# Substitutions in a nanobody designed against a cupin domain protein

The target was a cupin domain-containing protein from Pseudomonadota.

Target sequence: MSEPASTGSTSAPSAAASRTPGAKRAGPGEHLFELATVNHMLGGPDYSSANGSCVEGDRMIVALMRMPVGTGAEPHSHPNEQWIYLLEGACRATIAGKQLEAKAGSLLYIPADAVHAIKVTSDHDVVFFTVKDASHNLFGIKA

Starting nanobody, numbered sequentially along the chain like the target: EVQLVESGGGVVQPGGSLRLSCVASRITLKDRIVAWYRQTPGNQRDWLATINPKGKTWYADSVKGRFTVSRDNAKNTVYLQMNSLRPEDTALYYCRDYYDDYWGQGTLVTVSS

Predicted structure:
């Protein structure tokens, strides 16, 4: 288990701090996170309404996000490969030019660098859990 | 206690304008997503507009082009500018903090025909 360099108490470069502003960096000895209280941040401030909790490990970034009714994420991309599991609501996702309808229980896969967008289509909010590899921070690049 | 307080409602002629305010206490809105809703008697609340902390906005089709949501973080306030008001805009208007799901008490807007 990594011990010496996980929080801002060390002089080690970037690996001790989260890559994403506002995210919680999983540090030495930290193995349980209560997402409801760990933090609250935006999932993509320049293009998205997604907001929720985010924790970063060494190789993976995880987030539990809410996307308000009537909103979504404009077309964007990122170097991270991404999985999105819908817990509540329904959305239309456009991924690499393909339009898909997803609902609670659906799993979306977003290849690295694929342009994608999401629109909430349910009459209530979407809640989703998402995982990205840590080749980049949580935020994408608006297309 | 955390409160969201809407104000600025009133009676207005069709075609008129109003600006609603949503002022927060005991929480800071600058990092929060805030939305406006409205409700007529016997109906569920209808979503109207949402603004995120970076100023990105989303609007329901029924109000797009007529309503504008904005924020003034120094005053801990979110606004809804309503132009070209119609009788069907008559409703109780609410703001909502999306992080903790706080709602205000509402401000009444009446558009008389």
């Amino acid at each position: 288990m990594s011990e010496p360099a996980s929080t801002g108490s060390t002089s080690a470069p970037s690996a001790a701090a989260s890559r994403t502003p506002g995210a919680k960096r999983a540090g030495p000895g930290e193995h349980l996170f209560e997402l409801a209280t760990v933090n609250h941040m935006l999932g993509g401030p320049d293009y998205s309404s997604a907001n929720g909790s985010c924790v970063e490990g060494d190789r993976m970034i995880v987030a539990l996000m809410r996307m308000p009714v009537g909103t979504g994420a404009e077309p964007h991309s990122h170097p991270n490969e991404q999985w999105i599991y819908l817990l509540e609501g329904a959305c239309r996702a456009t991924i690499a030019g393909k339009q898909l309808e997803a609902k609670a229980g659906s799993l979306l896969y977003i290849p690295a660098d694929a342009v994608h967008a999401i629109k909430v289509t349910s009459d209530h909010d979407v809640v989703f859990f998402t995982v990205k590899d840590a080749s980049h921070n949580l935020f994408g690049i608006k297309a | 206690e955390v409160q969201l307080v809407e104000s600025g409602g009133g009676v207005v002629q069709p075609g008129g304008s109003l600006r609603l305010s949503c002022v927060a206490s005991r929480i800071t809105l600058k990092d929060r997503i805030v939305a406006w809703y409205r409700q007529t008697p016997g109906n569920q609340r209808d979503w109207l507009a949402t603004i995120n902390p970076k100023g990105k906005t989303w609007y329901a089709d029924s109000v797009k082009g007529r309503f504008t949501v904005s924020r003034d973080n120094a005053k801990n306030t979110v606004y809804l500018q309503m132009n070209s008001l119609r009788p069907e805009d008559t409703a109780l208007y609410y703001c909502r903090d999306y992080y903790d799901d706080y709602w205000g008490q509402g401000t009444l807007v009446t558009v008389s025909s």

All structures and changes in binding described here were predicted by computation, and none was observed in an experiment.

1. The first candidate carried P53V, in CDR2, and its predicted affinity decreased sharply relative to the template (the best design so far, here the starting nanobody). Pro53 had rested against target Leu42, whereas the valine variant could not be placed on the target with confidence. Both residues are small and nonpolar, but only proline restrains the backbone with a ring, so the loop may have depended on that restraint. The template was kept.

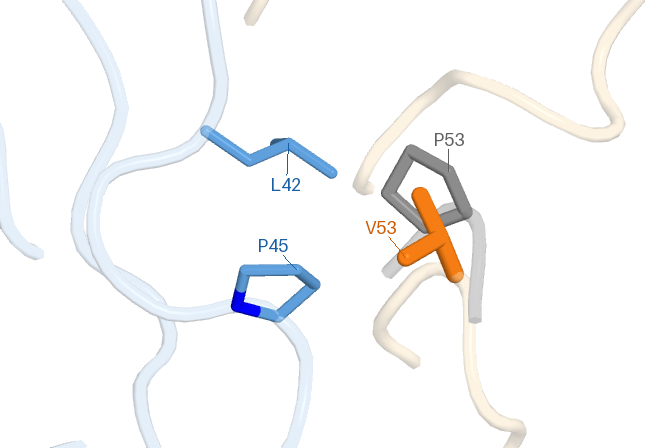
P53V is shown with target Leu42 and Pro45, with the old side chain in gray, the new one in orange and target residues in blue, as in all the close-ups. Here and below, any dashes link polar atoms that lie close in one sampled model; the discussion ignores those that don't recur across predictions.

2. K54R, also in CDR2, left predicted affinity essentially unchanged. Lys54 lay against target Pro45 and formed a salt bridge with target Asp46, and arginine reproduced both interactions. Each residue offers a long aliphatic stem and a positive tip, which probably made them interchangeable here. Lysine stayed in the template.

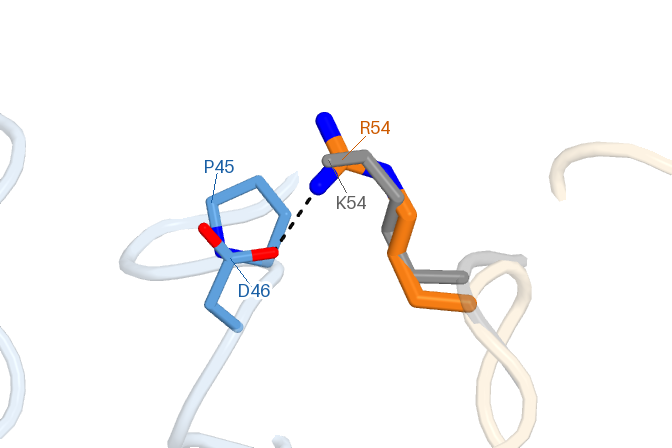
K54R is shown beside target Pro45 and Asp46.

3. With I33N, in CDR1, predicted affinity decreased. Ile33 had been in contact with Leu42, Ser49 and Asn51 of the target, and no reliable binding arrangement emerged for the variant. Asparagine is similar in size, but its polar amide is a poor partner for leucine, so a loss of hydrophobic packing was a plausible cause. The substitution was discarded.

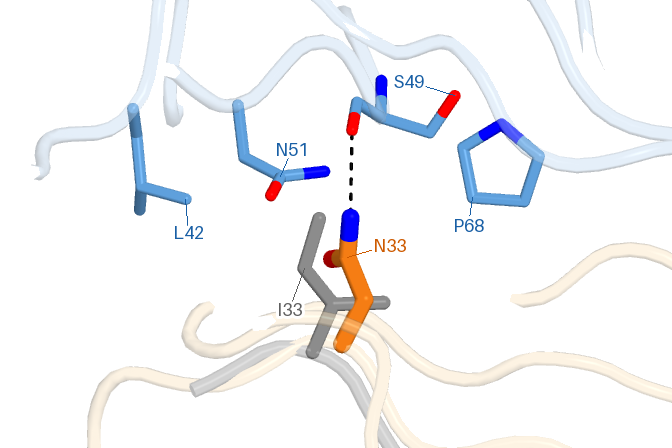
I33N is shown with target Leu42, Ser49, Asn51 and Pro68.

4. The CDR2 substitution K56L increased predicted affinity. Lys56 had touched target Glu74 and formed a salt bridge with it, but had also been close to the like charge of target Lys142. Leucine gave up both the attraction and the repulsion and settled against target Tyr47. An exposed salt bridge often contributes little, because water competes for both partners, and the nonpolar contact together with relief from repulsion apparently outweighed it. This candidate became the template.

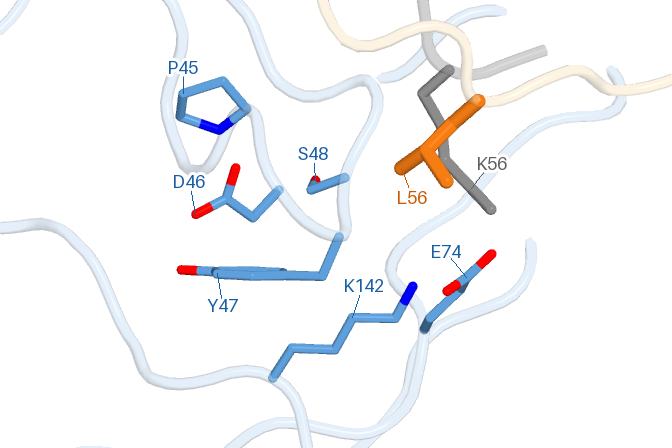
K56L is shown among target residues that include Tyr47, Glu74 and Lys142.

5. A large decrease in predicted affinity followed R96E, in CDR3. Arg96 had formed a salt bridge with target Asp125 in the starting design, although it only grazed that residue in the current template. The glutamate variant had no dependable modelled complex. Reversing the charge may have set two carboxylates against each other, or disturbed the base of the loop; the loss of so faint a contact would hardly explain the result alone. Arg96 was retained.

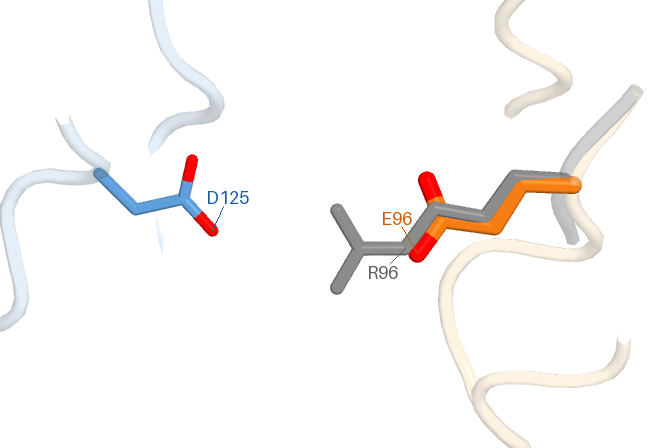
R96E is shown near target Asp125, with the variant laid onto the pose of the earlier design.

6. Predicted affinity decreased with Y99N, another CDR3 substitution. Tyr99 packed against target His40, and asparagine kept that contact while adding a hydrogen bond to the same histidine. The extra bond thus brought no net benefit. An amide must shed water to bond at an interface, and that cost, along with its lack of nonpolar surface, may have exceeded the gain. The template did not change.

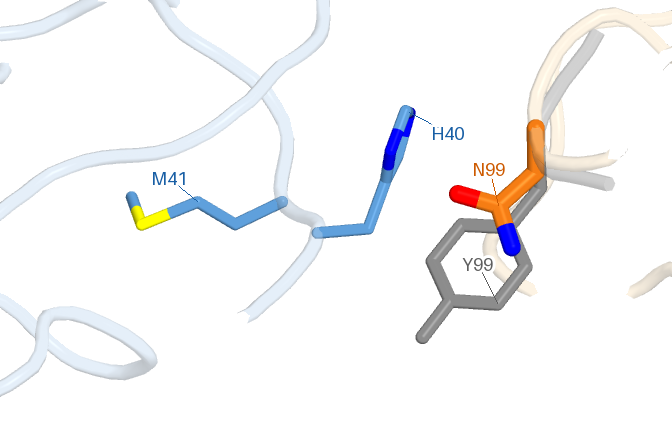
Y99N is shown with target His40 and Met41.

7. The candidate with N52D, in CDR2, showed a steep decrease in predicted affinity. Asn52 had formed hydrogen bonds to the target backbone at Pro45 and Ser48, and the position of the aspartate variant on the target was uncertain. Aspartate has nearly the same shape, but it cannot donate a side-chain hydrogen bond to a backbone carbonyl. It also brings a negative charge toward the loop bearing target Asp46. Either effect could have been responsible, and Asn52 was kept.

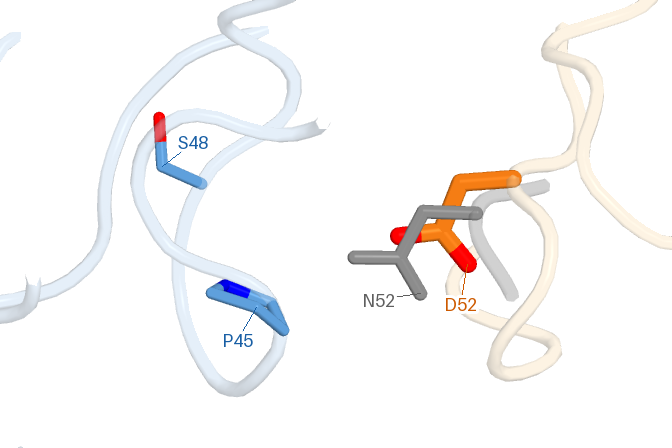
N52D is shown with target Pro45 and Ser48.

8. P53Y greatly decreased predicted affinity. In place of the proline's contact with target Leu42, the candidate offered no trustworthy interface to examine. Tyrosine may have been too bulky, but the much smaller valine had also fared poorly. Together the two results suggested a need for proline's particular shape or backbone geometry, so Pro53 remained.

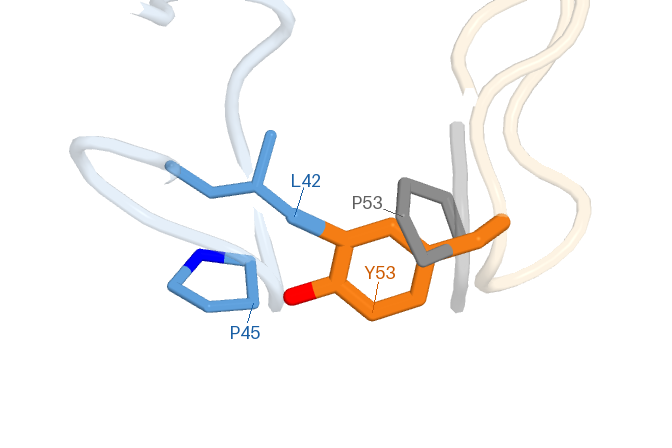
P53Y is shown with target Leu42 and Pro45.

9. Y99I made no appreciable difference to predicted affinity. Isoleucine preserved the packing against target His40 and also reached target Asn51. Elsewhere in CDR3, the backbone of Tyr98 gained a hydrogen bond to target Arg66, and Asp101 gained a salt bridge with the same arginine. The contacts did not explain why these additions yielded no advantage, but the result indicated that position 99 did not need an aromatic ring. The substitution was not adopted.

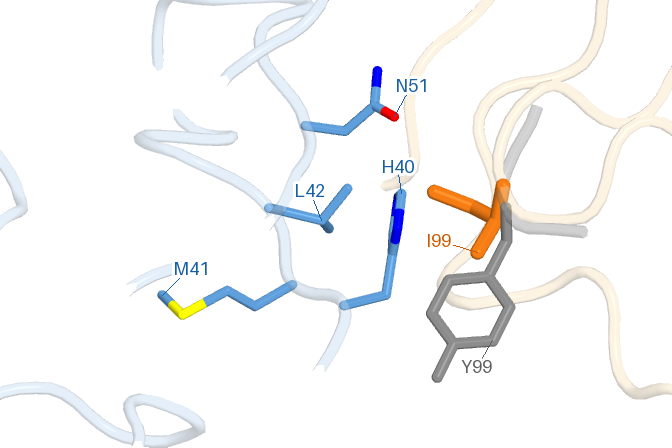
Y99I is shown with target His40, Met41, Leu42 and Asn51.

10. Predicted affinity held steady with K30I, in CDR1. Neither lysine nor isoleucine made a persistent contact with the target. Unlike the exchange at position 56, this replacement of a charge by a hydrophobic group found no partner, which probably accounted for its lack of effect. The template kept Lys30.

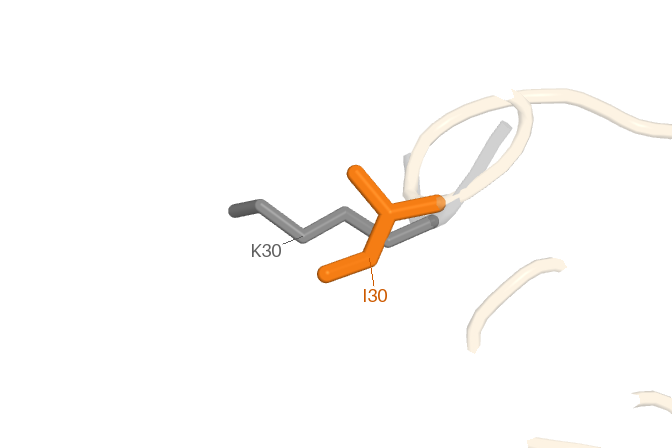
K30I is shown alone, as no target residue is close enough to be drawn.

11. For Y99W, predicted affinity was about the same as that of the template. Tryptophan lay against target His40 just as tyrosine had, and its larger ring system recruited no further partner. Since isoleucine, tyrosine and tryptophan performed alike, size seemed to matter little at this position. The candidate was set aside.

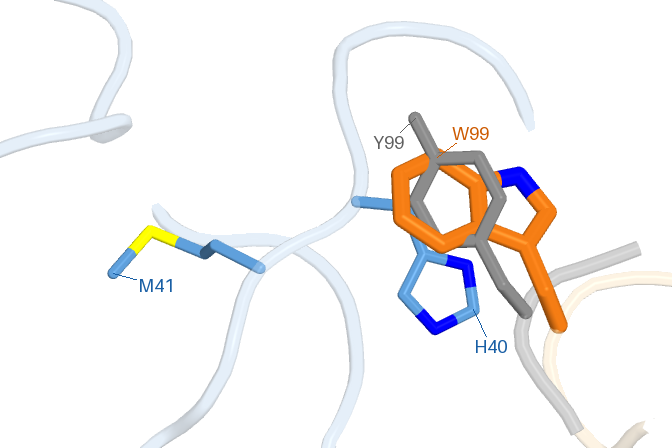
Y99W is shown with target His40 and Met41.

12. L56F, in CDR2, produced a marked decrease in predicted affinity. Leu56 had packed against target Tyr47, but with phenylalanine the binding geometry could not be established. Although two aromatic rings can pair well, the broad, rigid phenyl group may not have fitted a space that accepted lysine and favored leucine. Hydrophobicity alone appeared insufficient, and Leu56 was retained.

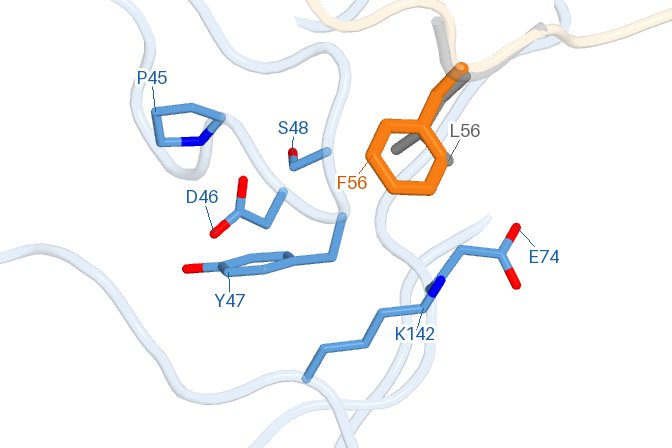
L56F is shown among target residues that include Asp46, Tyr47 and Glu74.

13. With Y99P, predicted affinity increased substantially. Proline touched target His40, as tyrosine had, and the new contacts arose at its neighbors in CDR3. Tyr98 packed against target Asp125 and recovered a hydrogen bond to it that had been present in the starting design, while Asp101 formed a salt bridge with target Arg66. That bridge had also appeared with Y99I, without benefit, so it was unlikely to be the whole explanation. Proline probably held the loop in a shape that presented these neighbors well. This candidate, K56L+Y99P, became the template.

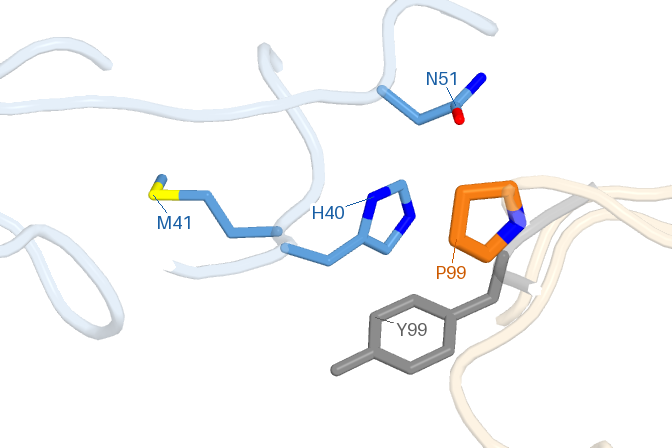
Y99P is shown with target His40, Met41 and Asn51.

14. I33N was tried again on the new template, and predicted affinity again decreased. This time the contacts could be examined. Asn33 formed a hydrogen bond to the backbone of target Ser49, but lost the isoleucine's packing against target Leu42, Ser49 and Asn51. Binder Leu56 also lost a contact that it made with target Asp46 in this template. The hydrogen bond seemed a poor exchange for nonpolar packing, in agreement with the earlier I33N result, and Ile33 stayed.

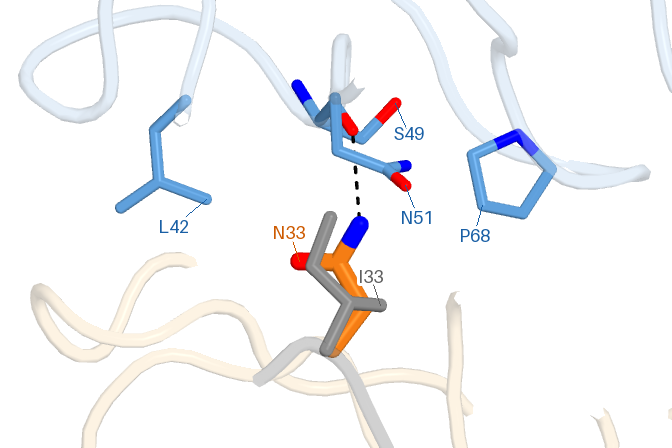
I33N is shown on the K56L+Y99P template with target Leu42, Ser49, Asn51 and Pro68.

15. The CDR3 substitution Y98I decreased predicted affinity. Tyr98 had packed against Arg66, Pro68 and Asp125 of the target and formed a hydrogen bond to Asp125. Isoleucine, which is shorter and has no hydroxyl, kept only the Pro68 contact. Binder Arg96 regained its salt bridge with Asp125, but binder Asp101 lost its bridge with Arg66. Tyrosine's combination of a broad ring and a polar tip probably suited this mixed surface better, and the template was kept.

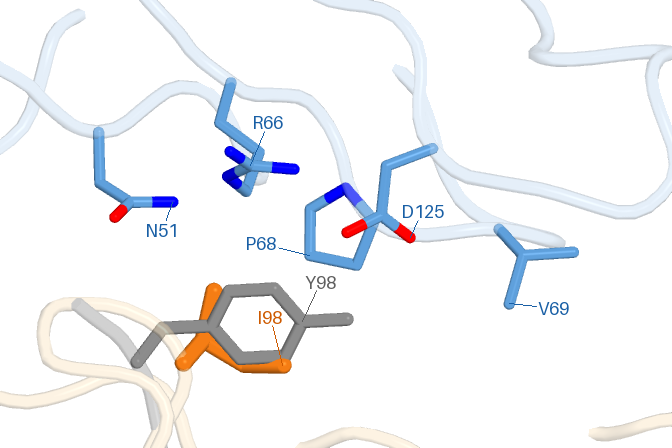
Y98I is shown among target residues that include Arg66, Pro68 and Asp125.

The best design overall was K56L+Y99P, which had a much higher predicted affinity than the starting nanobody and a confidently modelled interface.

Final sequence: EVQLVESGGGVVQPGGSLRLSCVASRITLKDRIVAWYRQTPGNQRDWLATINPKGLTWYADSVKGRFTVSRDNAKNTVYLQMNSLRPEDTALYYCRDYPDDYWGQGTLVTVSS

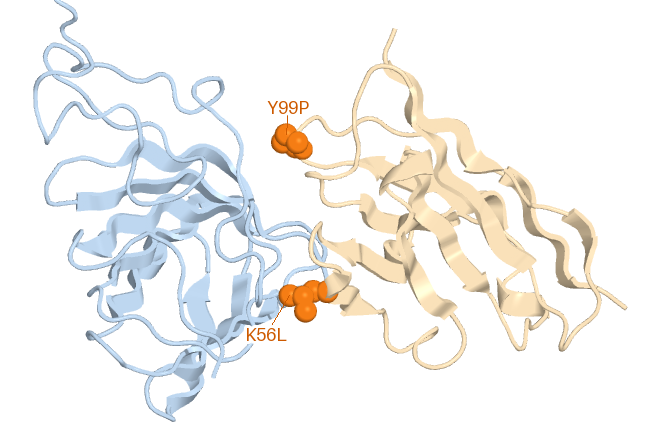
The whole final complex is shown with the target in pale blue, the binder in pale orange and the side chains that differ from the start as orange spheres.

Against this target, the predictions favored a CDR2 closely fitted to the loop from target Leu42 to Ser49. That meant an amide at binder position 52 for the target backbone, proline at 53 against Leu42, lysine or arginine at 54 for Asp46, and leucine at 56 against Asp46 and Tyr47. In CDR1, they favored nonpolar isoleucine at 33, beside target Leu42, Ser49 and Asn51. Binder Trp47, Thr50 and Trp58 together covered target Ser48, Ser49 and Val69 to Thr71, but were never varied.

In CDR3, the predictions favored tyrosine at 98, spanning target Arg66, Pro68 and Asp125, and proline at 99 beside target His40. Binder Asp101, also never varied, paired with target Arg66. Arginine was preferred to glutamate at 96, although in the final design it lay near the like charge of Arg66 and formed no salt bridge.

The changes to avoid, by these predictions, were acidic residues at 52 or 96, replacement of Pro53, phenylalanine at 56, isoleucine at 98, and asparagine at 33 or 99, even where it added a hydrogen bond.